Student: The target is a glycoside-hydrolase family GH114 TIM-barrel domain-containing protein from Fusobacterium nucleatum: MKKEDLKTKFVSELLPSFNADKLYEAIKDYNDEDINSLDEVKNFLCFLNPENFSDIDEYYQALKNTNYDLLLVEVSYKNAFFTKEQIEDLKIKNNGGKRIVVAYLSIGEAENYRFYWNKKWNKKRPDWIIEESENWEGNYIVKYWSPEWKDIIKEYQKKLDEIEVDGYLLDTVDTYRYFEENYKGTVIN

The starting binder is a nanobody, numbered sequentially along its chain: QVQLQESGGGLVQAGGSLRLSCAASGRTSSIALMGWFRQAPGKEREFVAAILWIGGLKYDADSVKGRFAISRDNAKNTVYLQMNSLKPEDTAVYYCAANDAMFGNFRPEGFDYWGQGTQVTVSS

Structure prediction before any mutation:
């Protein structure tokens, strides 16, 4: 496959950042083998920002039409999760081989665009939501040990289990650093 | 704009252990994947292990599976390679590498940033 052939709808319109040389190297490892474990993975796609797609079906079809051995992806679009049937189909590469589908899950920061966000929190945040991240609009530092947050994460995991993703990509696991850096020498409840 | 600094290499007897460290600095928020490669004299650079920066998913080469373990410390922007049950054939320069693209593979050509390498020598 030549580099100029890499300008497909998925690559040129749907990935916000495009690097033809890296994409060419990644697709050279495309294969039709069944991938049954992470140690068999030769290539991957990590895609977390589906907002540039017109709707959930367009997003789903774009992922379906790839041959990556490992998908590390957002499995929802505007608060609608992919169905179990869609996840099952995504576990098959476009070329017919089996692949692994892993869902993104933030466990150290709350995201105000997620299904679990209560609109009342926009006016008065509960005490376990500390402040908005300086780096990521709509992401909030949380007391990750809070029972309320733990219940939200359990519900999120349940939704992911119901559609039978192969695993979770756990993000924001370093939130404890915020509390160490901002509350050094202070006991935090 | 990512700088990688390895440490922890050295001389060890067969059956022994070493722990390599790789500290990342600079624009570390752009890192998607970090890992280790190695190169023995006269051979091509080969993949050893990798860990996704976000989420911590791990991948090991068959030649080191069960003996080497990659891990990370988010607080220090550091990845580690724990090498156990070392064999003379593990003798090589070990390189830390990082990739900042949303897609990739486990080949050297898929990584943009490289450390200078640390020598590991396993004696009989």
């Amino acid at each position: 496959m030549k580099k100029e052939d890499l300008k497909t709808k998925f690559v040129s319109e749907l990935l916000p950042s495009f690097n033809a040389d890296k994409l060419y190297e990644a697709i050279k490892d495309y294969n039709d083998e069944d991938i049954n474990s992470l140690d068999e993975v030769k290539n991957f796609l990590c895609f977390l920002n589906p907002e540039n797609f017109s709707d959930i079906d367009e997003y789903y079809q774009a992922l379906k039409n790839t041959n990556y051995d490992l998908l590390l992806v957002e499995v929802s679009y505007k608060n609608a999760f992919f169905t179990k049937e869609q996840i099952e189909d995504l576990k098959i590469k476009n070329n017919g081989g089996k692949r692994i589908v892993v869902a993104y899950l933030s466990i150290g920061e709350a995201e105000n665009y997620r299904f679990y966000w209560n609109k009342k929190w926009n006016k008065k945040r509960p005490d376990w939501i500390i402040e908005e991240s300086e780096n990521w609009e709509g992401n909030y530092i949380v007391k990750y040990w809070s029972p309320e947050w733990k219940d939200i994460i359990k519900e999120y995991q349940k939704k992911l289990d119901e559609i039978e993703v192969d695993g979770y990509l756990l993000d924001t696991v370093d939130t404890y650093r915020y509390f160490e850096e901002n509350y050094k020498g202070t006991v935090i409840n | 704009q990512v700088q990688l600094q390895e440490s922890g290499g050295g001389l060890v007897q067969a059956g022994g252990s070493l722990r390599l460290s790789c500290a990342a600095s600079g624009r570390t928020s752009s890192i998607a994947l970090m890992g280790w490669f190695r190169q023995a004299p006269g051979k091509e650079r080969e993949f050893v292990a990798a860990i996704l920066w976000i989420g911590g998913l791990k991948y090991d080469a068959d030649s080191v599976k069960g003996r080497f373990a990659i891990s990370r410390d988010n607080a220090k922007n550091t990845v580690y390679l724990q090498m156990n049950s070392l064999k003379p054939e593990d003798t090589a320069v070990y390189y830390c590498a990082a990739n900042d693209a949303m897609f990739g593979n486990f080949r050297p050509e898929g990584f943009d940033y490289w450390g200078q390498g640390t020598q590991v020598t396993v004696s009989s």

Where do they meet?

Tutor: All structures and outcomes here are computed predictions, with no assay behind them. The nanobody's CDR3 runs along the target's strand from Asn43 to Cys46, beside a helix bearing Lys22, Glu25 and Asp29. CDR2 reaches target Leu72, Leu169 and Asp171. We compare each nanobody variant with the reference, the best design so far.

Student: Is Leu57→Val + Gly104→Glu likely to hurt binding?

Tutor: Yes, it likely hurts badly, and no reliable pose emerges. In the reference, CDR2's Leu57 rests on target Leu72 and Leu169, while CDR3's Gly104 hydrogen-bonds backbone to backbone with target Phe44. Either substitution could be responsible.

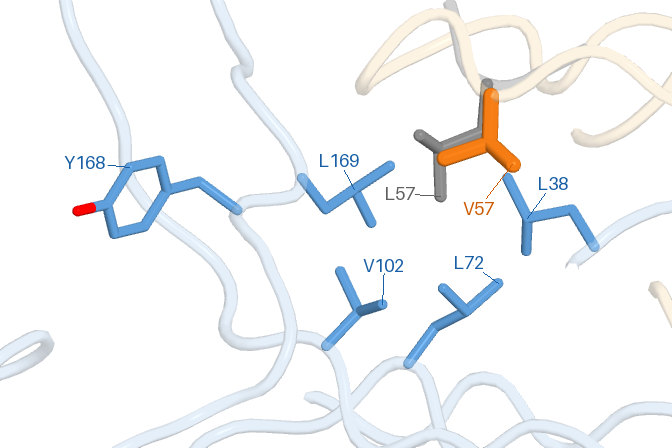
Leu57→Val overlaid on the earlier pose near target Leu72 and Leu169, with the old side chain gray, the new orange and target residues blue. These views use one predicted model apiece and draw its polar contacts as dashes; the text goes by what most predictions agree on, which may be fewer bonds.

Student: How does Gly55→Asn compare with the reference?

Tutor: It is predicted to bind far more weakly, with no dependable pose. This CDR2 glycine grazes target Leu169 and Leu170, so a side chain may crowd them or distort the loop.

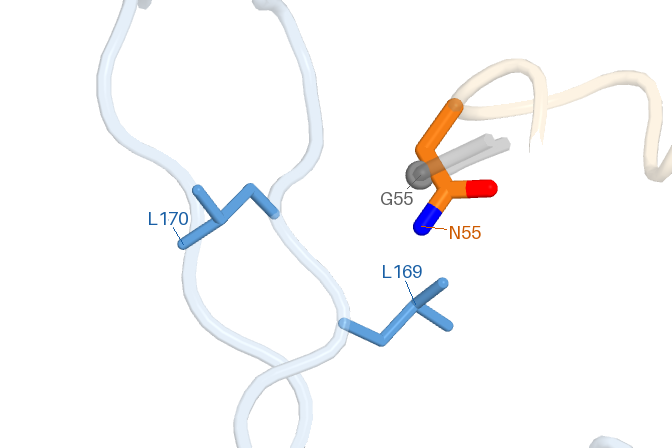
Gly55→Asn beside target Leu169 and Leu170.

Student: Good or bad for binding: Arg107→Trp?

Tutor: Very bad, by prediction, and the placement becomes uncertain. Arg107 in CDR3 forms a salt bridge with target Asp29, which neutral tryptophan cannot. That pairing seems to outweigh the like charge of target Lys28 nearby.

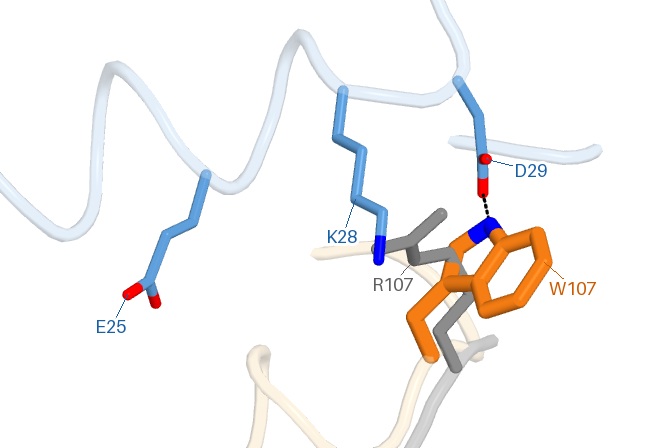
Arg107→Trp near target Lys28 and Asp29.

Student: Would Gly104→Tyr weaken the interaction?

Tutor: Yes, probably severely, with no convincing pose. Backbone pairing with target Phe44 may leave no room for a side chain, which would also fit the glutamate variant.

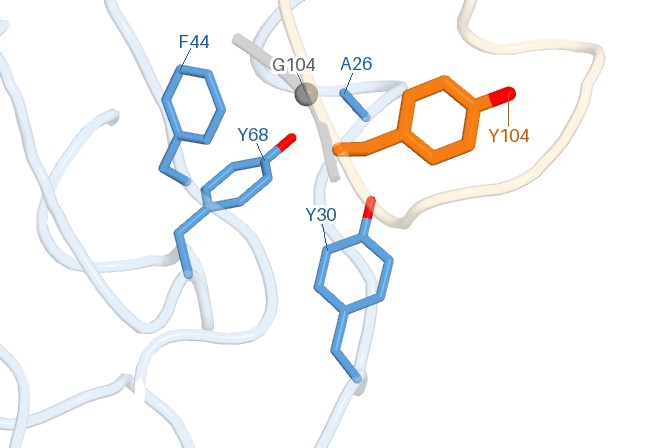
Gly104→Tyr near target Ala26, Phe44 and Tyr68.

Student: How does Leu52→Tyr + Arg107→Tyr bind?

Tutor: Far more weakly, the prediction says, without a settled pose. CDR2's Leu52 only brushes target Leu72 and Leu169. Losing the arginine's salt bridge could suffice, so tyrosine at 52 cannot be judged.

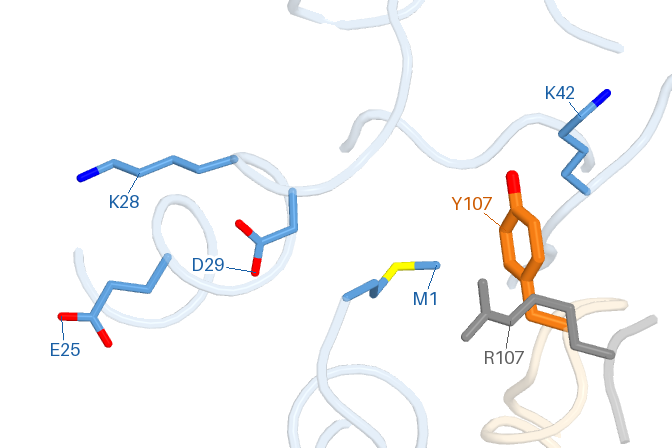
Arg107→Tyr near target Glu25, Lys28 and Asp29.

Student: Is Phe103→Trp + Gly104→Leu good or bad?

Tutor: Very bad in the model, which finds no trustworthy pose. CDR3's Phe103 nestles among target Leu15, Lys22, Leu23, Leu45 and Tyr68. Tryptophan might be too large, but replacing Gly104 could explain everything.

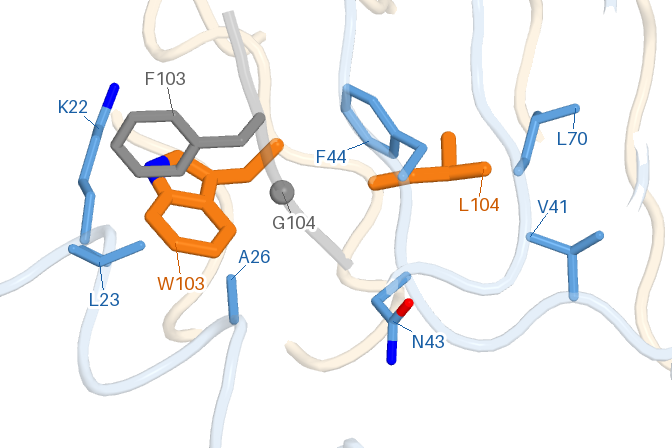
Phe103→Trp + Gly104→Leu overlaid on the earlier pose near target Lys22, Leu23 and Phe44.

Student: Is Phe103→Ile + Phe106→Tyr likely to hurt?

Tutor: Yes, binding likely weakens, and the pose is unresolved. Isoleucine may underfill the pocket, while tyrosine adds a hydroxyl where CDR3's Phe106 lies against target Lys42 and Phe44. Their effects cannot be separated.

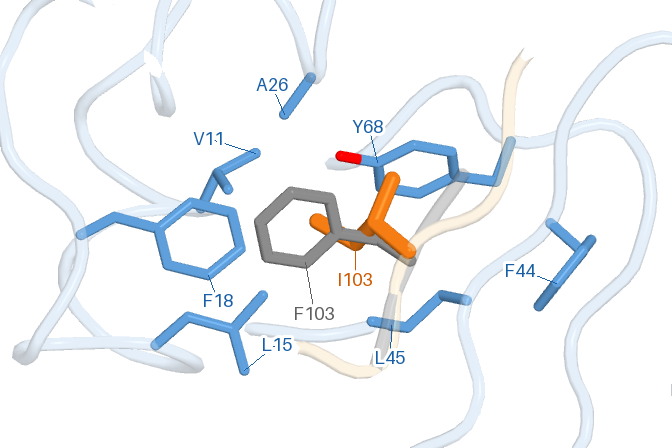
Phe103→Ile near target Leu15, Leu45 and Tyr68.

Student: How does Phe106→Leu alone compare?

Tutor: Its predicted binding is far weaker, with no reliable placement. Leucine is still hydrophobic, so the ring's broad, flat surface seems to matter. The starting design remains the reference.

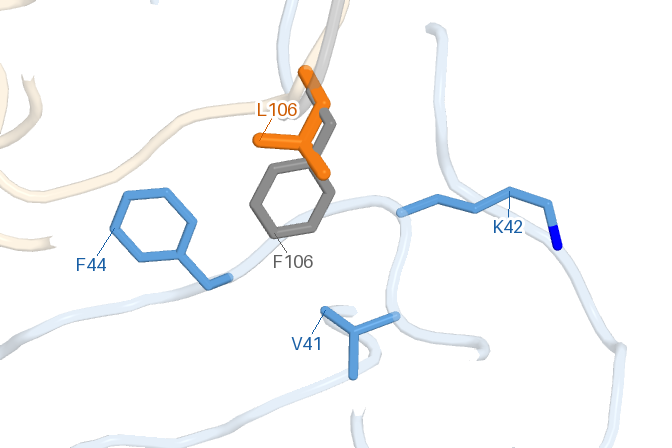
Phe106→Leu near target Val41, Lys42 and Phe44.

Student: Good or bad: Leu52→Phe + Gly110→Ala?

Tutor: Good, by prediction, and this becomes the reference. Where leucine made only glancing contact, Phe52 packs against target Phe44 and Leu72, plausibly filling a hydrophobic gap. CDR3's Ala110 skims target Lys22 and Glu25, where glycine had no steady contact, while binder Asp112 stops packing on that lysine. This variant cannot apportion the credit.

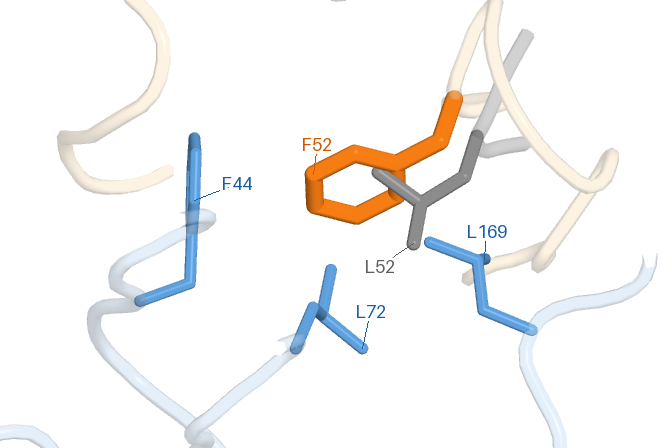
Leu52→Phe near target Phe44, Leu72 and Leu169.

Student: Would Ser29→Phe + Asn99→Leu hurt?

Tutor: No, it should help, and both carry forward. CDR3's position 99 trades a hydrogen bond to target Lys22 for packing on target Phe44. Binder Asp100 and Ala101 also lose their contacts with that lysine, and binder Met102 shifts its packing from target Cys46 to Phe47. Hydrophobic burial may outweigh the losses, though CDR1's position 29, without steady contact before or after, could contribute indirectly.

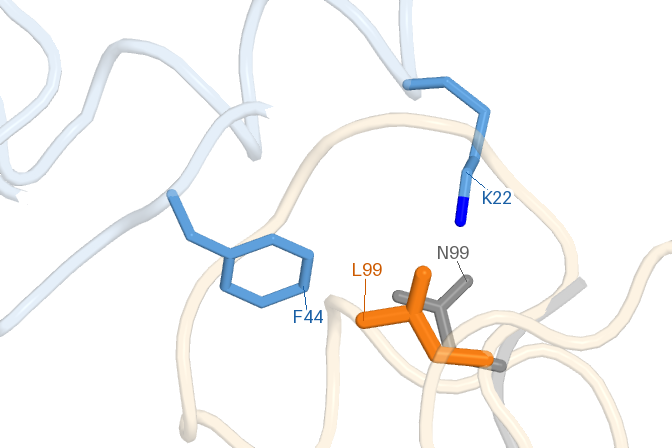
Asn99→Leu near target Lys22 and Phe44.

Student: How does Asn105→Arg compare with that reference?

Tutor: It is expected to bind far more weakly, with no credible pose. CDR3's Asn105 hydrogen-bonds to target Glu25, including its backbone, and lies against target Asn43. Arginine is probably too long for that arrangement.

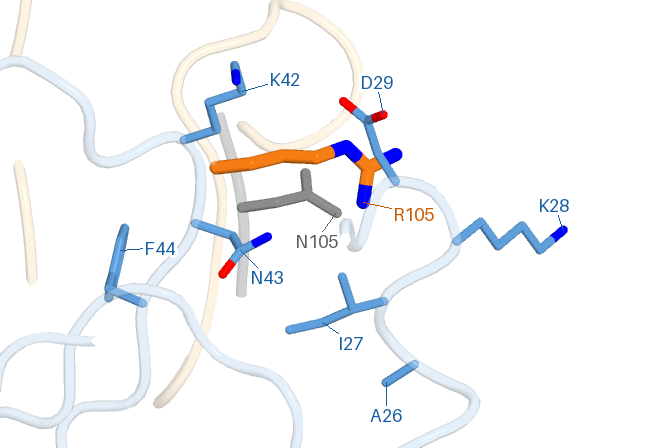
Asn105→Arg near target Asp29, Lys42 and Asn43.

Student: Good or bad: Glu109→Asn?

Tutor: Neither, as predicted, so the reference stays. This CDR3 residue still touches target Glu25, now without a like charge, and binder Met102 slips from target Phe47 back to Cys46. The apparent repulsion may cost little.

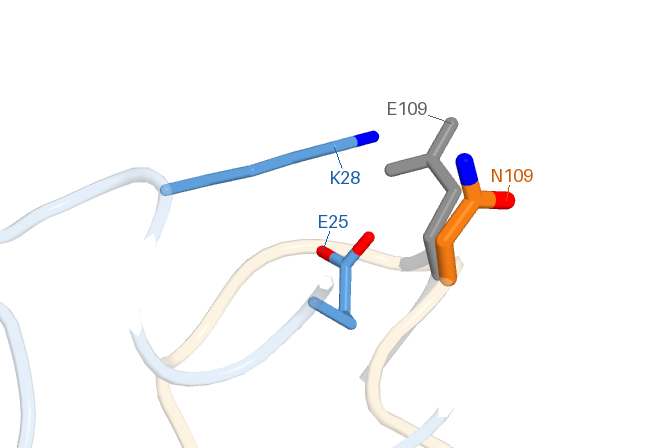
Glu109→Asn near target Glu25 and Lys28.

Student: Is Phe106→Leu likely to hurt in the current reference?

Tutor: Yes, it likely hurts greatly. This time there is a pose: leucine makes a backbone hydrogen bond with target Lys42 but lacks the ring's packing on target Val41 and Lys42. That bond appears a poor replacement.

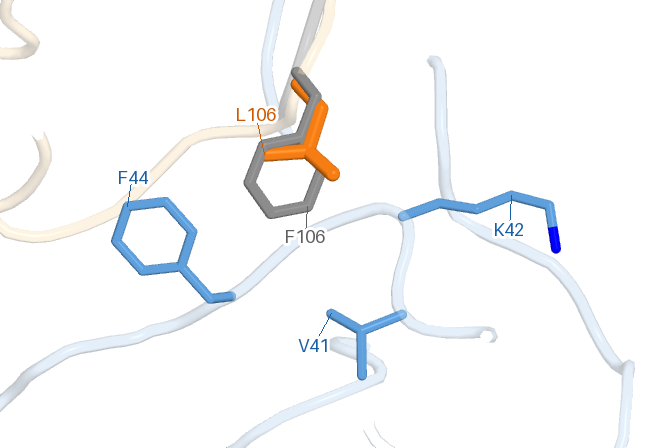
Phe106→Leu beside target Val41, Lys42 and Phe44.

Student: How does Leu33→Ile bind?

Tutor: About as well as the reference, by prediction, and it is not kept. Either side chain at this CDR1 position covers target Phe44. Binder Gly55 loses a backbone hydrogen bond to target Leu170, with little apparent net effect.

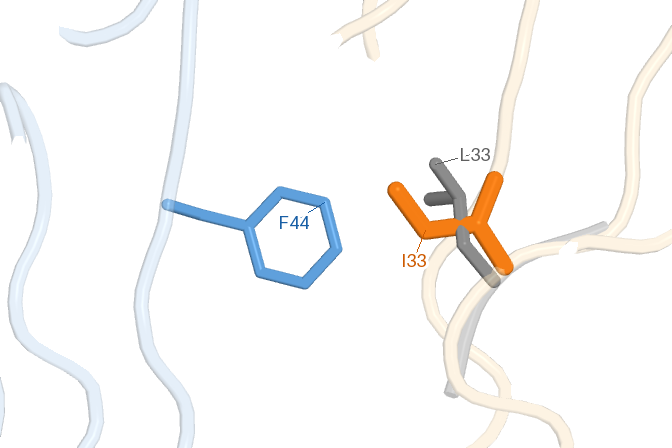
Leu33→Ile beside target Phe44.

Student: Good or bad: Ala32→Leu?

Tutor: Good, according to the model, making it the new reference. Alanine in CDR1 had no steady contact, whereas leucine reaches target Phe44 and Cys46. Binder Phe106 also regains contact with Phe44. The longer side chain probably buries more of this hydrophobic patch.

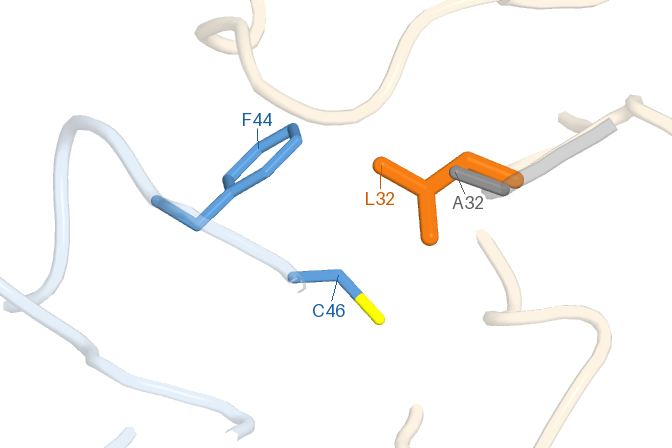
Ala32→Leu beside target Phe44 and Cys46.

Student: Would Ile54→Phe + Leu99→Val hurt?

Tutor: Yes, it likely does. At CDR2's position 54, phenylalanine keeps contact with target Asp171 but loses Leu169, and the shorter Val99 no longer reaches target Phe44. Either loss could account for it.

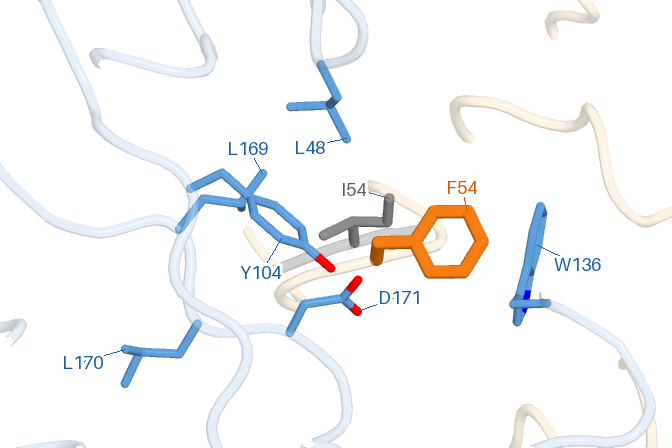
Ile54→Phe near target Leu169 and Asp171.

Student: How does the reversion Phe52→Leu compare?

Tutor: It is predicted to bind more weakly. Leucine keeps target Leu72 but loses Phe44, and binder Tyr59 loses contact with target Leu38. This isolates position 52 and supports the ring's contribution, so Phe52 stays.

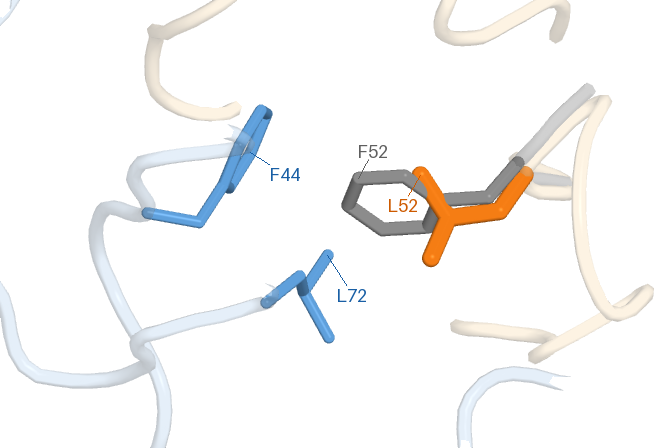
Phe52→Leu near target Phe44 and Leu72.

Student: Which design is best overall?

Tutor: The one with Ser29→Phe + Ala32→Leu + Leu52→Phe + Asn99→Leu + Gly110→Ala, predicted to bind far better than the start, with a confidently modelled interface.

Its sequence is: QVQLQESGGGLVQAGGSLRLSCAASGRTFSILLMGWFRQAPGKEREFVAAIFWIGGLKYDADSVKGRFAISRDNAKNTVYLQMNSLKPEDTAVYYCAALDAMFGNFRPEAFDYWGQGTQVTVSS

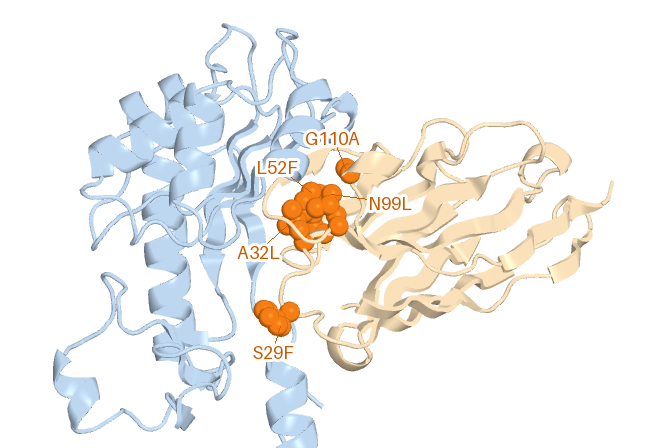
The final complex, with the target pale blue, the binder pale orange and side chains differing from the start as orange spheres.

Student: What does this target want from a binder?

Tutor: The predictions favor surrounding target Phe44 with hydrophobic side chains: leucine at binder positions 32 and 99, leucine or isoleucine at 33, and phenylalanine at 52 and 106. They favor keeping binder Gly55 and Gly104 for close backbone pairing, Asn105 for hydrogen bonding and Arg107 opposite target Asp29. Binder Phe103 fills a pocket and, like Ile54 and Leu57, seems worth keeping, though none was changed alone. Position 109 tolerates losing its charge. The modelled risks to avoid are adding side chains at those glycines, putting arginine at 105, removing the charge at 107 and shrinking the rings at 52 or 106.